# Fitting a helical minibinder to an Appr-1-p processing protein

The binder covers a surface of a bacterial Appr-1-p processing protein where aromatic side chains on strands lie beside a proline-containing loop, with charged residues around them. The 84-residue minibinder meets this surface mainly through its second and third helices.

Target sequence: MKENNPKFIKGDILSKNITGHELIICQQVNCKGVMGAGLAKQIRDQFPRLYEKYRQKCLTTRNSNELLGEVQFYFTYGDQPGMDFIIANIFGQDGYGRDKCYTDYTALRKGLKEVRKVATPLPARTLTTVRIPYGMGCGLAGGKWETVCQIIKEELIAYGIPVEIWRMSL

Starting binder: EETYKKVKKEIKKLIEKLDFSDDDDDELDEILLKVYKKYKILQYYDKNDKELGKFIKKFIKVSQTSKNIDELENYQKELLKLLE

Folding the sequences together gives this model.
Amino acid sequence: MKENNPKFIKGDILSKNITGHELIICQQVNCKGVMGAGLAKQIRDQFPRLYEKYRQKCLTTRNSNELLGEVQFYFTYGDQPGMDFIIANIFGQDGYGRDKCYTDYTALRKGLKEVRKVATPLPARTLTTVRIPYGMGCGLAGGKWETVCQIIKEELIAYGIPVEIWRMSL
Amino acid sequence: EETYKKVKKEIKKLIEKLDFSDDDDDELDEILLKVYKKYKILQYYDKNDKELGKFIKKFIKVSQTSKNIDELENYQKELLKLLE
């Protein structure tokens, strides 16, 4: 078990929860209220109420950088098996663009600590798996994946939390 | 045990704070997350109280999606009764 953490999985990270236990699905979001591409757009399209709440939080916060390191948790609604999971919007970057690194590693670390507290609120031992998209905080946000992986190891894996790294691969 | 009863009381107090006529979604979300975390602690001490657990999770889901205040207040009342 411990040598299979994290587990790398090909597929849609929003796939149904077949474990029968708690599931948290993470994404990094900006503080400007935009879910315009990739997983963020997929989440916006599939969970419009989540996007509404996220955008409202961004637009009502006077200085957007105050959101850095916070996590907005959304409990998905569904009558179907496996649609009973939590989406964690980690405010790991203030702005967005293509001209520089926007990922704030301190904010990302703080956010993953908050995810850990929800996943394993001591003394609870209810099993919770955390799904993280491959390359979170990288690409357009400009982060380095090896740095993000180290943070995931330190804040989640080191505490015994099962982590799945999901990659949409074709 | 005493820890189970204490956590159950704490959940009850959190549910009592909910006011669905208020537009403060951030306060609602904060309370729901606290309820969820304490619910996980409750499960650790009594794995056999599955009906309460199912109802708490359903309540959290409905509270985030429903706009029907009467429905929410009815769920709130029912949950408070289960937490007595």
């Amino acid at each position: 078990m411990k040598e299979n953490n994290p587990k790398f999985i090909k597929g849609d990270i929003l796939s149904k929860n077949i474990t029968g236990h708690e599931l948290i699905i993470c994404q990094q979001v900006n503080c400007k209220g935009v879910m315009g591409a990739g997983l963020a757009k997929q989440i916006r399209d599939q969970f419009p109420r989540l996007y509404e709440k996220y955008r409202q939080k961004c637009l009502t916060t006077r200085n957007s950088n105050e959101l850095l390191g916070e996590v907005q948790f959304y409990f998905t609604y569904g009558d179907q098996p496996g649609m009973d999971f939590i989406i964690a919007n980690i405010f790991g970057q203030d702005g967005y663009g293509r001209d520089k690194c926007y990922t704030d590693y301190t904010a990302l670390r703080k956010g993953l600590k908050e995810v850990r507290k929800v996943a394993t609120p001591l003394p609870a031992r209810t099993l919770t798996t955390v799904r993280i998209p491959y390359g979170m905080g990288c690409g357009l946000a400009g982060g380095k994946w090896e740095t993000v992986c180290q943070i995931i190891k330190e804040e989640l894996i080191a505490y015994g939390i099962p982590v799945e790294i999901w990659r949409m691969s074709l | 045990e005493e820890t189970y009863k204490k956590v159950k009381k704490e959940i009850k107090k959190l549910i009592e704070k909910l006011d669905f006529s208020d537009d403060d979604d951030d306060e609602l979300d904060e309370i729901l997350l606290k309820v969820y975390k304490k619910y996980k602690i409750l499960q650790y001490y009594d794995k056999n109280d599955k009906e309460l657990g199912k109802f708490i999770k359903k309540f959290i889901k409905v509270s985030q999606t429903s706009k029907n205040i009467d429905e929410l207040e009815n769920y709130q009342k029912e949950l408070l009764k289960l937490l007595e």

All structures and binding effects here come from computation rather than experiment. Mutations are always in the binder.

## 1. Positions 33 and 40

In helix 2, L33 rests against target F73, F75 and V118, while K40 touches target P121 and hydrogen-bonds to T128 and the A119 backbone. What follows from L to F at position 33 and K to L at position 40?

Result: The pair is predicted to bind worse and is dropped. F33 loses target F75, and L40 touches target E22 and P121 without the hydrogen bonds. Either mutation could be responsible.

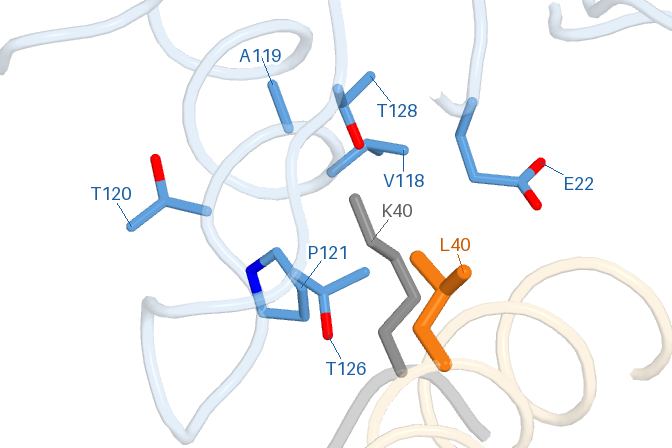
K to L at position 40, with the old side chain gray, the new one orange, and target residues, including P121 and T128, blue. The close-ups each come from a single predicted structure, whose polar contacts are dashed; some don't hold up in repeat predictions, and the text doesn't count them.

## 2. Positions 40 and 65

K40 bonds to the target loop, whereas T65 in helix 3 has no lasting contact. What if K to L at position 40 comes with T to S at position 65?

Result: Predicted affinity is higher, and this becomes the best design so far. L40 keeps target P121, S65 meets target Y77, and binder Y39 hydrogen-bonds to target E22. These additions may outweigh the lysine's lost bonds.

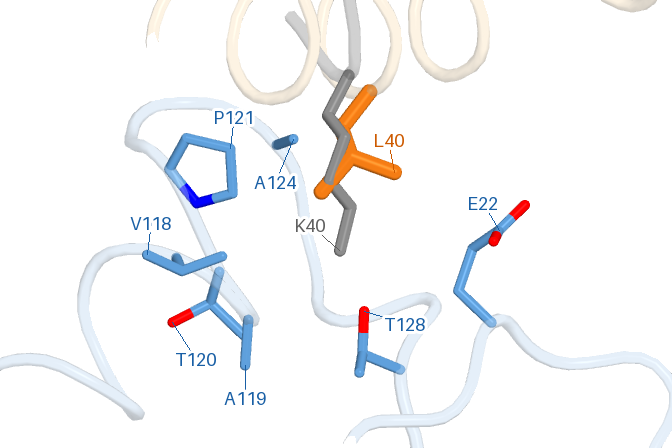
K to L at position 40, near target E22 and P121.

## 3. Positions 40 and 64

L40 touches target P121, and Q64 in helix 3 hydrogen-bonds to the backbone of target F73 and F75. How do L to K at position 40 and Q to E at position 64 fare?

Result: This is a poorer predicted binder and is set aside. K40 regains its bonds and E64 pairs with target K53, but the hydrogen bonds to target F73 and E22 disappear. Glutamate lacks glutamine's amide donor, which may explain the F73 loss.

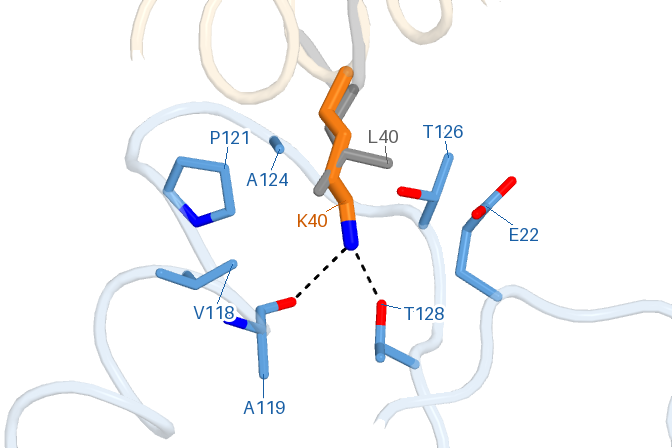
L to K at position 40, near target A119, P121 and T128.

## 4. Positions 39 and 40

Y39 bonds to target E22, and L40 lies against target P121. What about Y to F at position 39 with L to F at position 40?

Result: The design is far less likely to bind, by the model, so neither stays. Lacking the hydroxyl, F39 loses target E22. F40 exchanges target P121 for E22 and T126, and nearby loop contacts thin out, perhaps because the ring fits poorly.

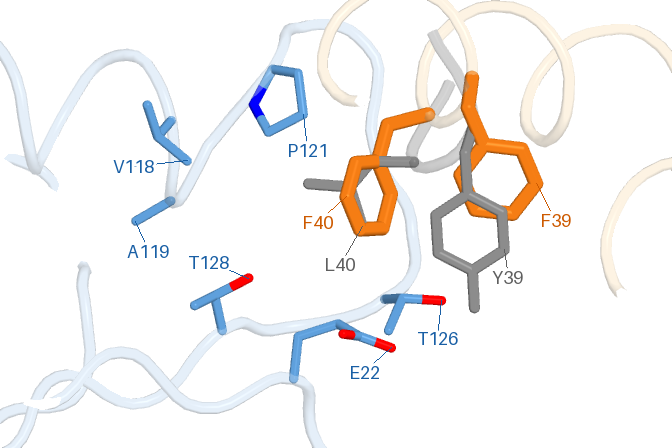
Y to F at position 39 and L to F at position 40, near target E22 and P121.

## 5. Position 60

I60 in helix 3 leans on target F75. Does I to L at position 60 matter?

Result: It is predicted to bind better and is carried forward. L60 reaches both target F75 and Y77. Moving the branch farther from the backbone probably fits these rings better, and leucine generally suits helices.

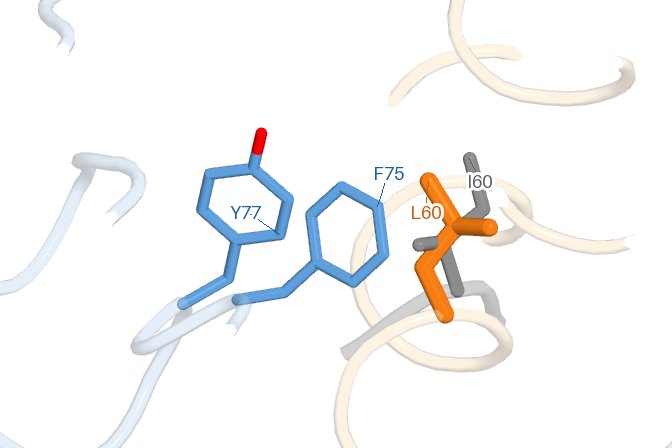
I to L at position 60, beside target F75 and Y77.

## 6. Positions 29 and 60

D29 in helix 2 forms a salt bridge with target K53, and L60 spans target F75 and Y77. What comes of D to I at position 29 and L to A at position 60?

Result: Predicted affinity is much lower, and both are discarded. I29 only grazes target F73, while A60 still touches both rings. The missing salt bridge and alanine's smaller surface are both plausible costs.

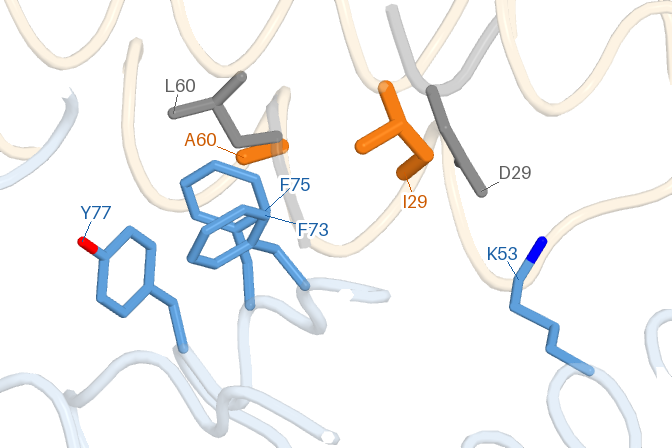
D to I at position 29 and L to A at position 60, with target K53, F73, F75 and Y77.

## 7. Positions 44 and 57

Y44 in helix 2 touches target R125. Binder K57 in helix 3 pairs with target E22 and D84 and lies along Y77. How does the design respond to Y to W at position 44 and K to Y at position 57?

Result: It is a far poorer predicted binder and is not kept. W44 retains target R125. Y57 touches target D84 and bonds to the F85 backbone, which probably cannot replace the lost charge pairing.

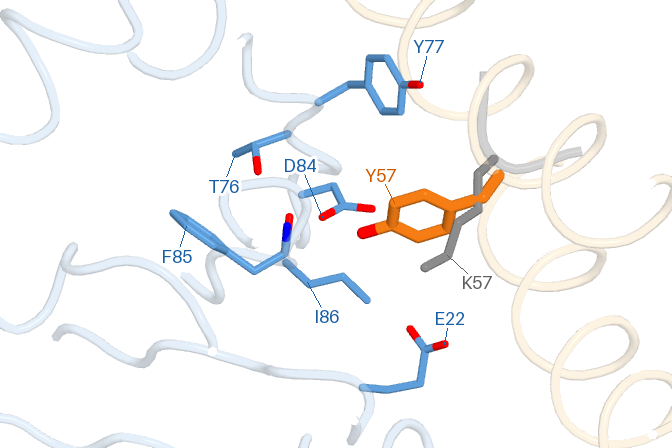
K to Y at position 57, near target E22, D84 and F85.

## 8. Positions 61 and 63

In helix 3, K61 touches target Y77 and pairs with D79, while S63 has no regular partner. What do K to G at position 61 and S to A at position 63 do?

Result: By the model, this design is more likely to bind, making it the best design so far. G61 only brushes target F75 and Y77, and A63 makes no lasting contact, so their own contacts do not explain the gain. Elsewhere, binder Y44 and Y45 pick up target A124 and P123.

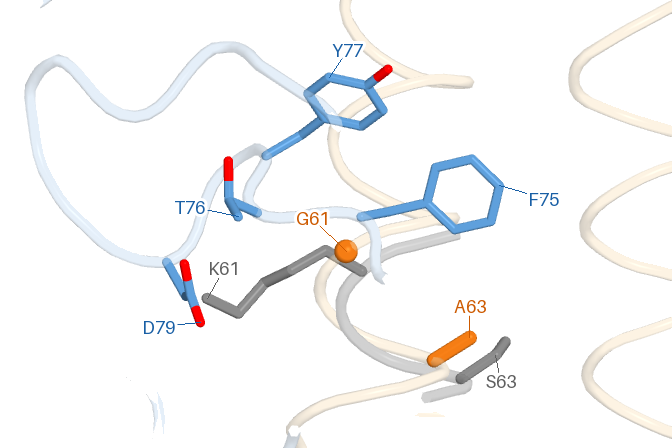
K to G at position 61 and S to A at position 63, with target Y77 and D79.

## 9. Positions 39 and 40

Y39 bonds to target E22, and L40 now touches target E22, P121 and L127. What happens with Y to K at position 39 and L to K at position 40?

Result: Predicted affinity is lower, so Y39 and L40 stay. K39 forms a salt bridge with target E22, and K40 bonds to target A119 and T128. These polar contacts may not repay the lost packing and the cost of stripping water from lysines.

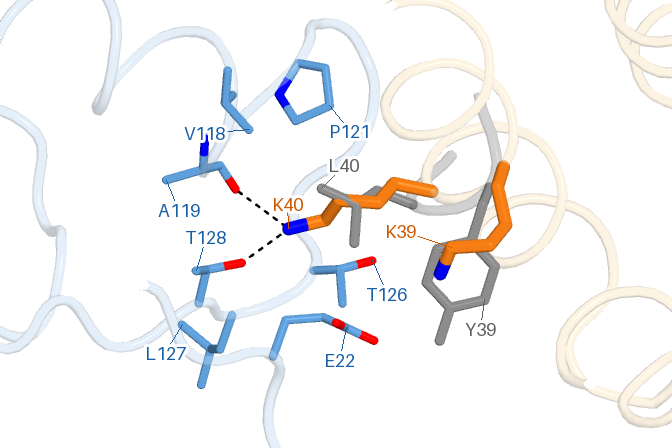
Y to K at position 39 and L to K at position 40, near target E22, A119 and T128.

## 10. Positions 60 and 61

L60 sits against target F75 and Y77, which G61 hardly reaches. Where do L to Y at position 60 and G to S at position 61 lead?

Result: The pair is predicted to bind much worse and is dropped. Y60 keeps only target F75, while S61 touches target Y77 and bonds to its backbone. Binder Y39 and L40 lose contacts with target E22, suggesting that the added bulk shifts the binder.

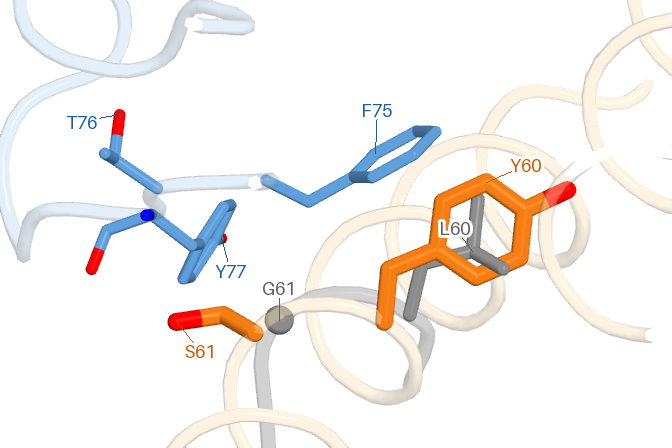
L to Y at position 60 and G to S at position 61, beside target F75 and Y77.

## 11. Positions 33 and 36

In helix 2, L33 contacts target F73 and V118, and Y36 contacts target F75, I86 and V118. What is the effect of L to V at position 33 and Y to I at position 36?

Result: The variant is much less likely to bind, by the model, and is set aside. Both shorter side chains lose target V118, probably leaving the hydrophobic patch underfilled.

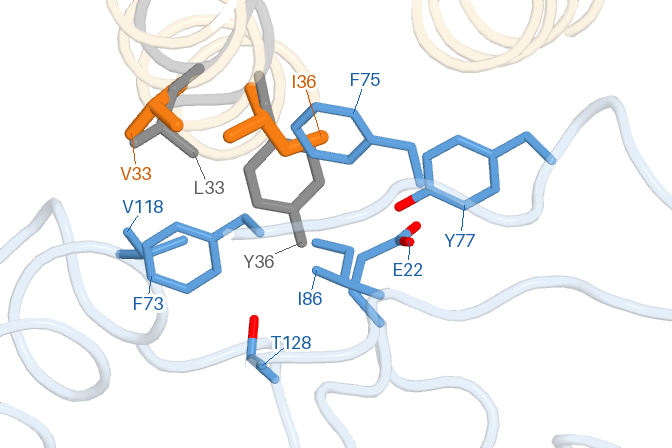
L to V at position 33 and Y to I at position 36, near target F73, F75, I86 and V118.

## 12. Position 36

Y36 spans target F75, I86 and V118. How does Y to I at position 36 fare alone?

Result: Predicted affinity is far lower, so tyrosine stays. I36 holds only target F75. This mutation is enough for a large loss, apparently because isoleucine lacks the ring's reach.

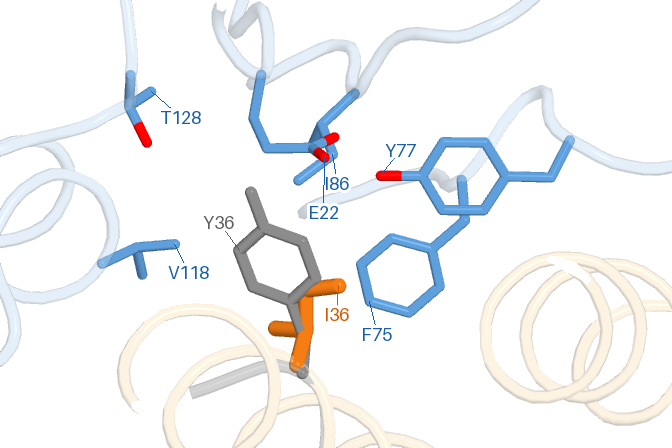
Y to I at position 36, with target F75, I86 and V118.

## 13. Positions 40 and 65

L40 meets target E22, P121 and L127, and S65 now hydrogen-bonds to target D79. What about L to I at position 40 and S to Q at position 65?

Result: Predicted affinity is about unchanged, and the best design so far stands. I40 keeps target E22 and P121. Q65 touches target D79 and bonds to the backbone of F75 and Y77. Both mutations may be tolerated, or their effects may cancel.

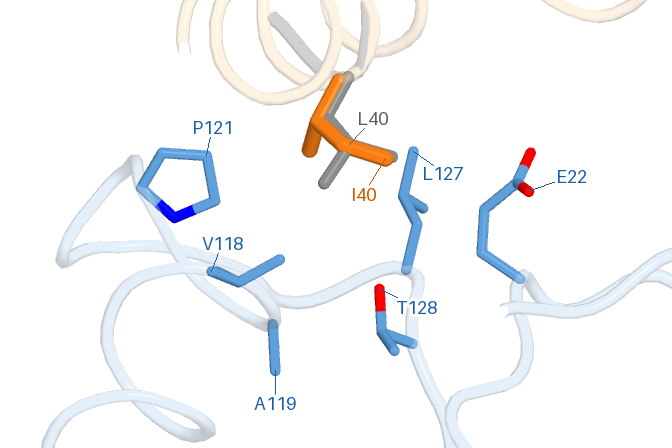
L to I at position 40, near target E22, P121 and L127.

## 14. Positions 25 and 36

In helix 2, D25 pairs with target K53, and Y36 covers target F75, I86 and V118. What follows from D to E at position 25 and Y to G at position 36?

Result: This is a much poorer predicted binder and is discarded. E25 finds no stable partner, and G36 scarcely meets target F75. Given trial 12, losing the ring probably matters, though the broken salt bridge may contribute.

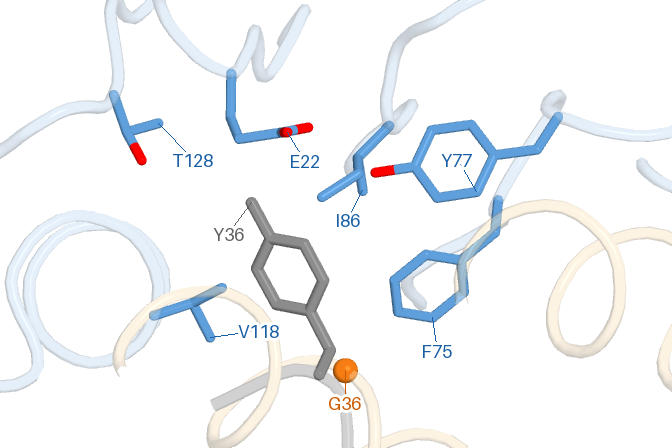
Y to G at position 36, with target F75, I86 and V118.

## 15. Positions 32 and 57

L32 in helix 2 grazes target F75, and binder K57 engages target E22, D84 and Y77. How do L to A at position 32 and K to R at position 57 compare?

Result: The design is predicted to bind far worse, so neither is kept. A32 still grazes target F75, and R57 keeps target E22 and Y77 but loses D84. That salt bridge may matter, or leucine may support the binder's own fold.

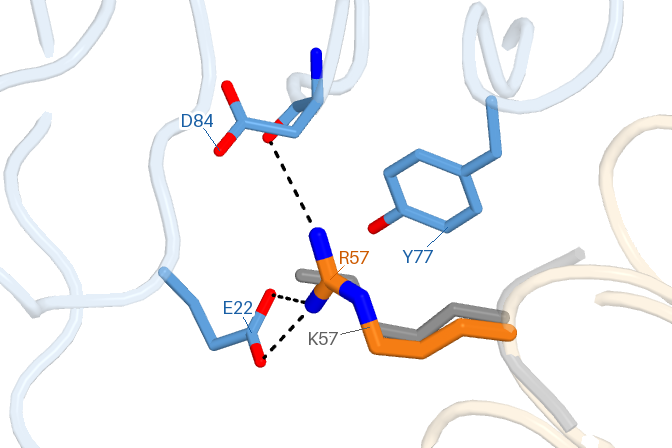
K to R at position 57, near target E22, Y77 and D84.

## What this target wants

The best design overall comes from trial 8 and is predicted to bind far better than the start. It carries K to L at position 40, T to S at position 65, I to L at position 60, K to G at position 61 and S to A at position 63.

Final binder: EETYKKVKKEIKKLIEKLDFSDDDDDELDEILLKVYKKYLILQYYDKNDKELGKFIKKFLGVAQSSKNIDELENYQKELLKLLE

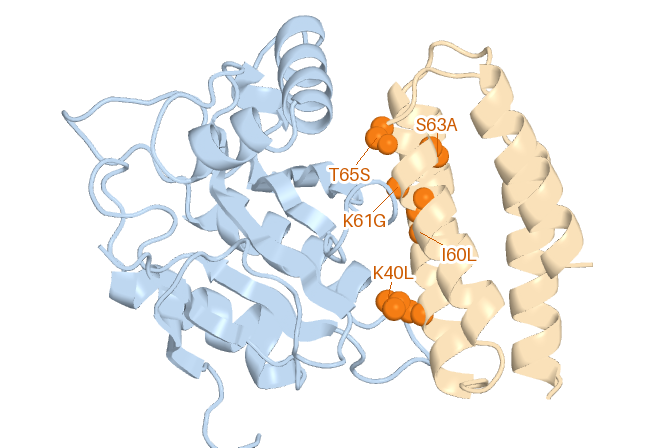
The final complex, with the target pale blue, the binder pale orange and side chains that differ from the start as orange spheres.

The predictions favor a closely fitted hydrophobic center. Single mutations support tyrosine at binder position 36, spanning target F75, I86 and V118, and leucine at position 60, against target F75 and Y77.

The remaining preferences come from paired mutations and are less certain. On the binder, they are leucine at 33, leucine or isoleucine at 40 beside the target loop, and small residues at 61 and 63. Around these, the predictions favor aspartates at 25 and 29 facing target K53, lysine at 57 between target E22 and D84, tyrosine at 39 bonding to target E22, and glutamine at 64 bonding to the target's strand backbone.

They disfavor shrinking position 36, and combinations that put aromatic rings at 33, 40, 57 or 60 or return lysine to 40, even when new hydrogen bonds appear.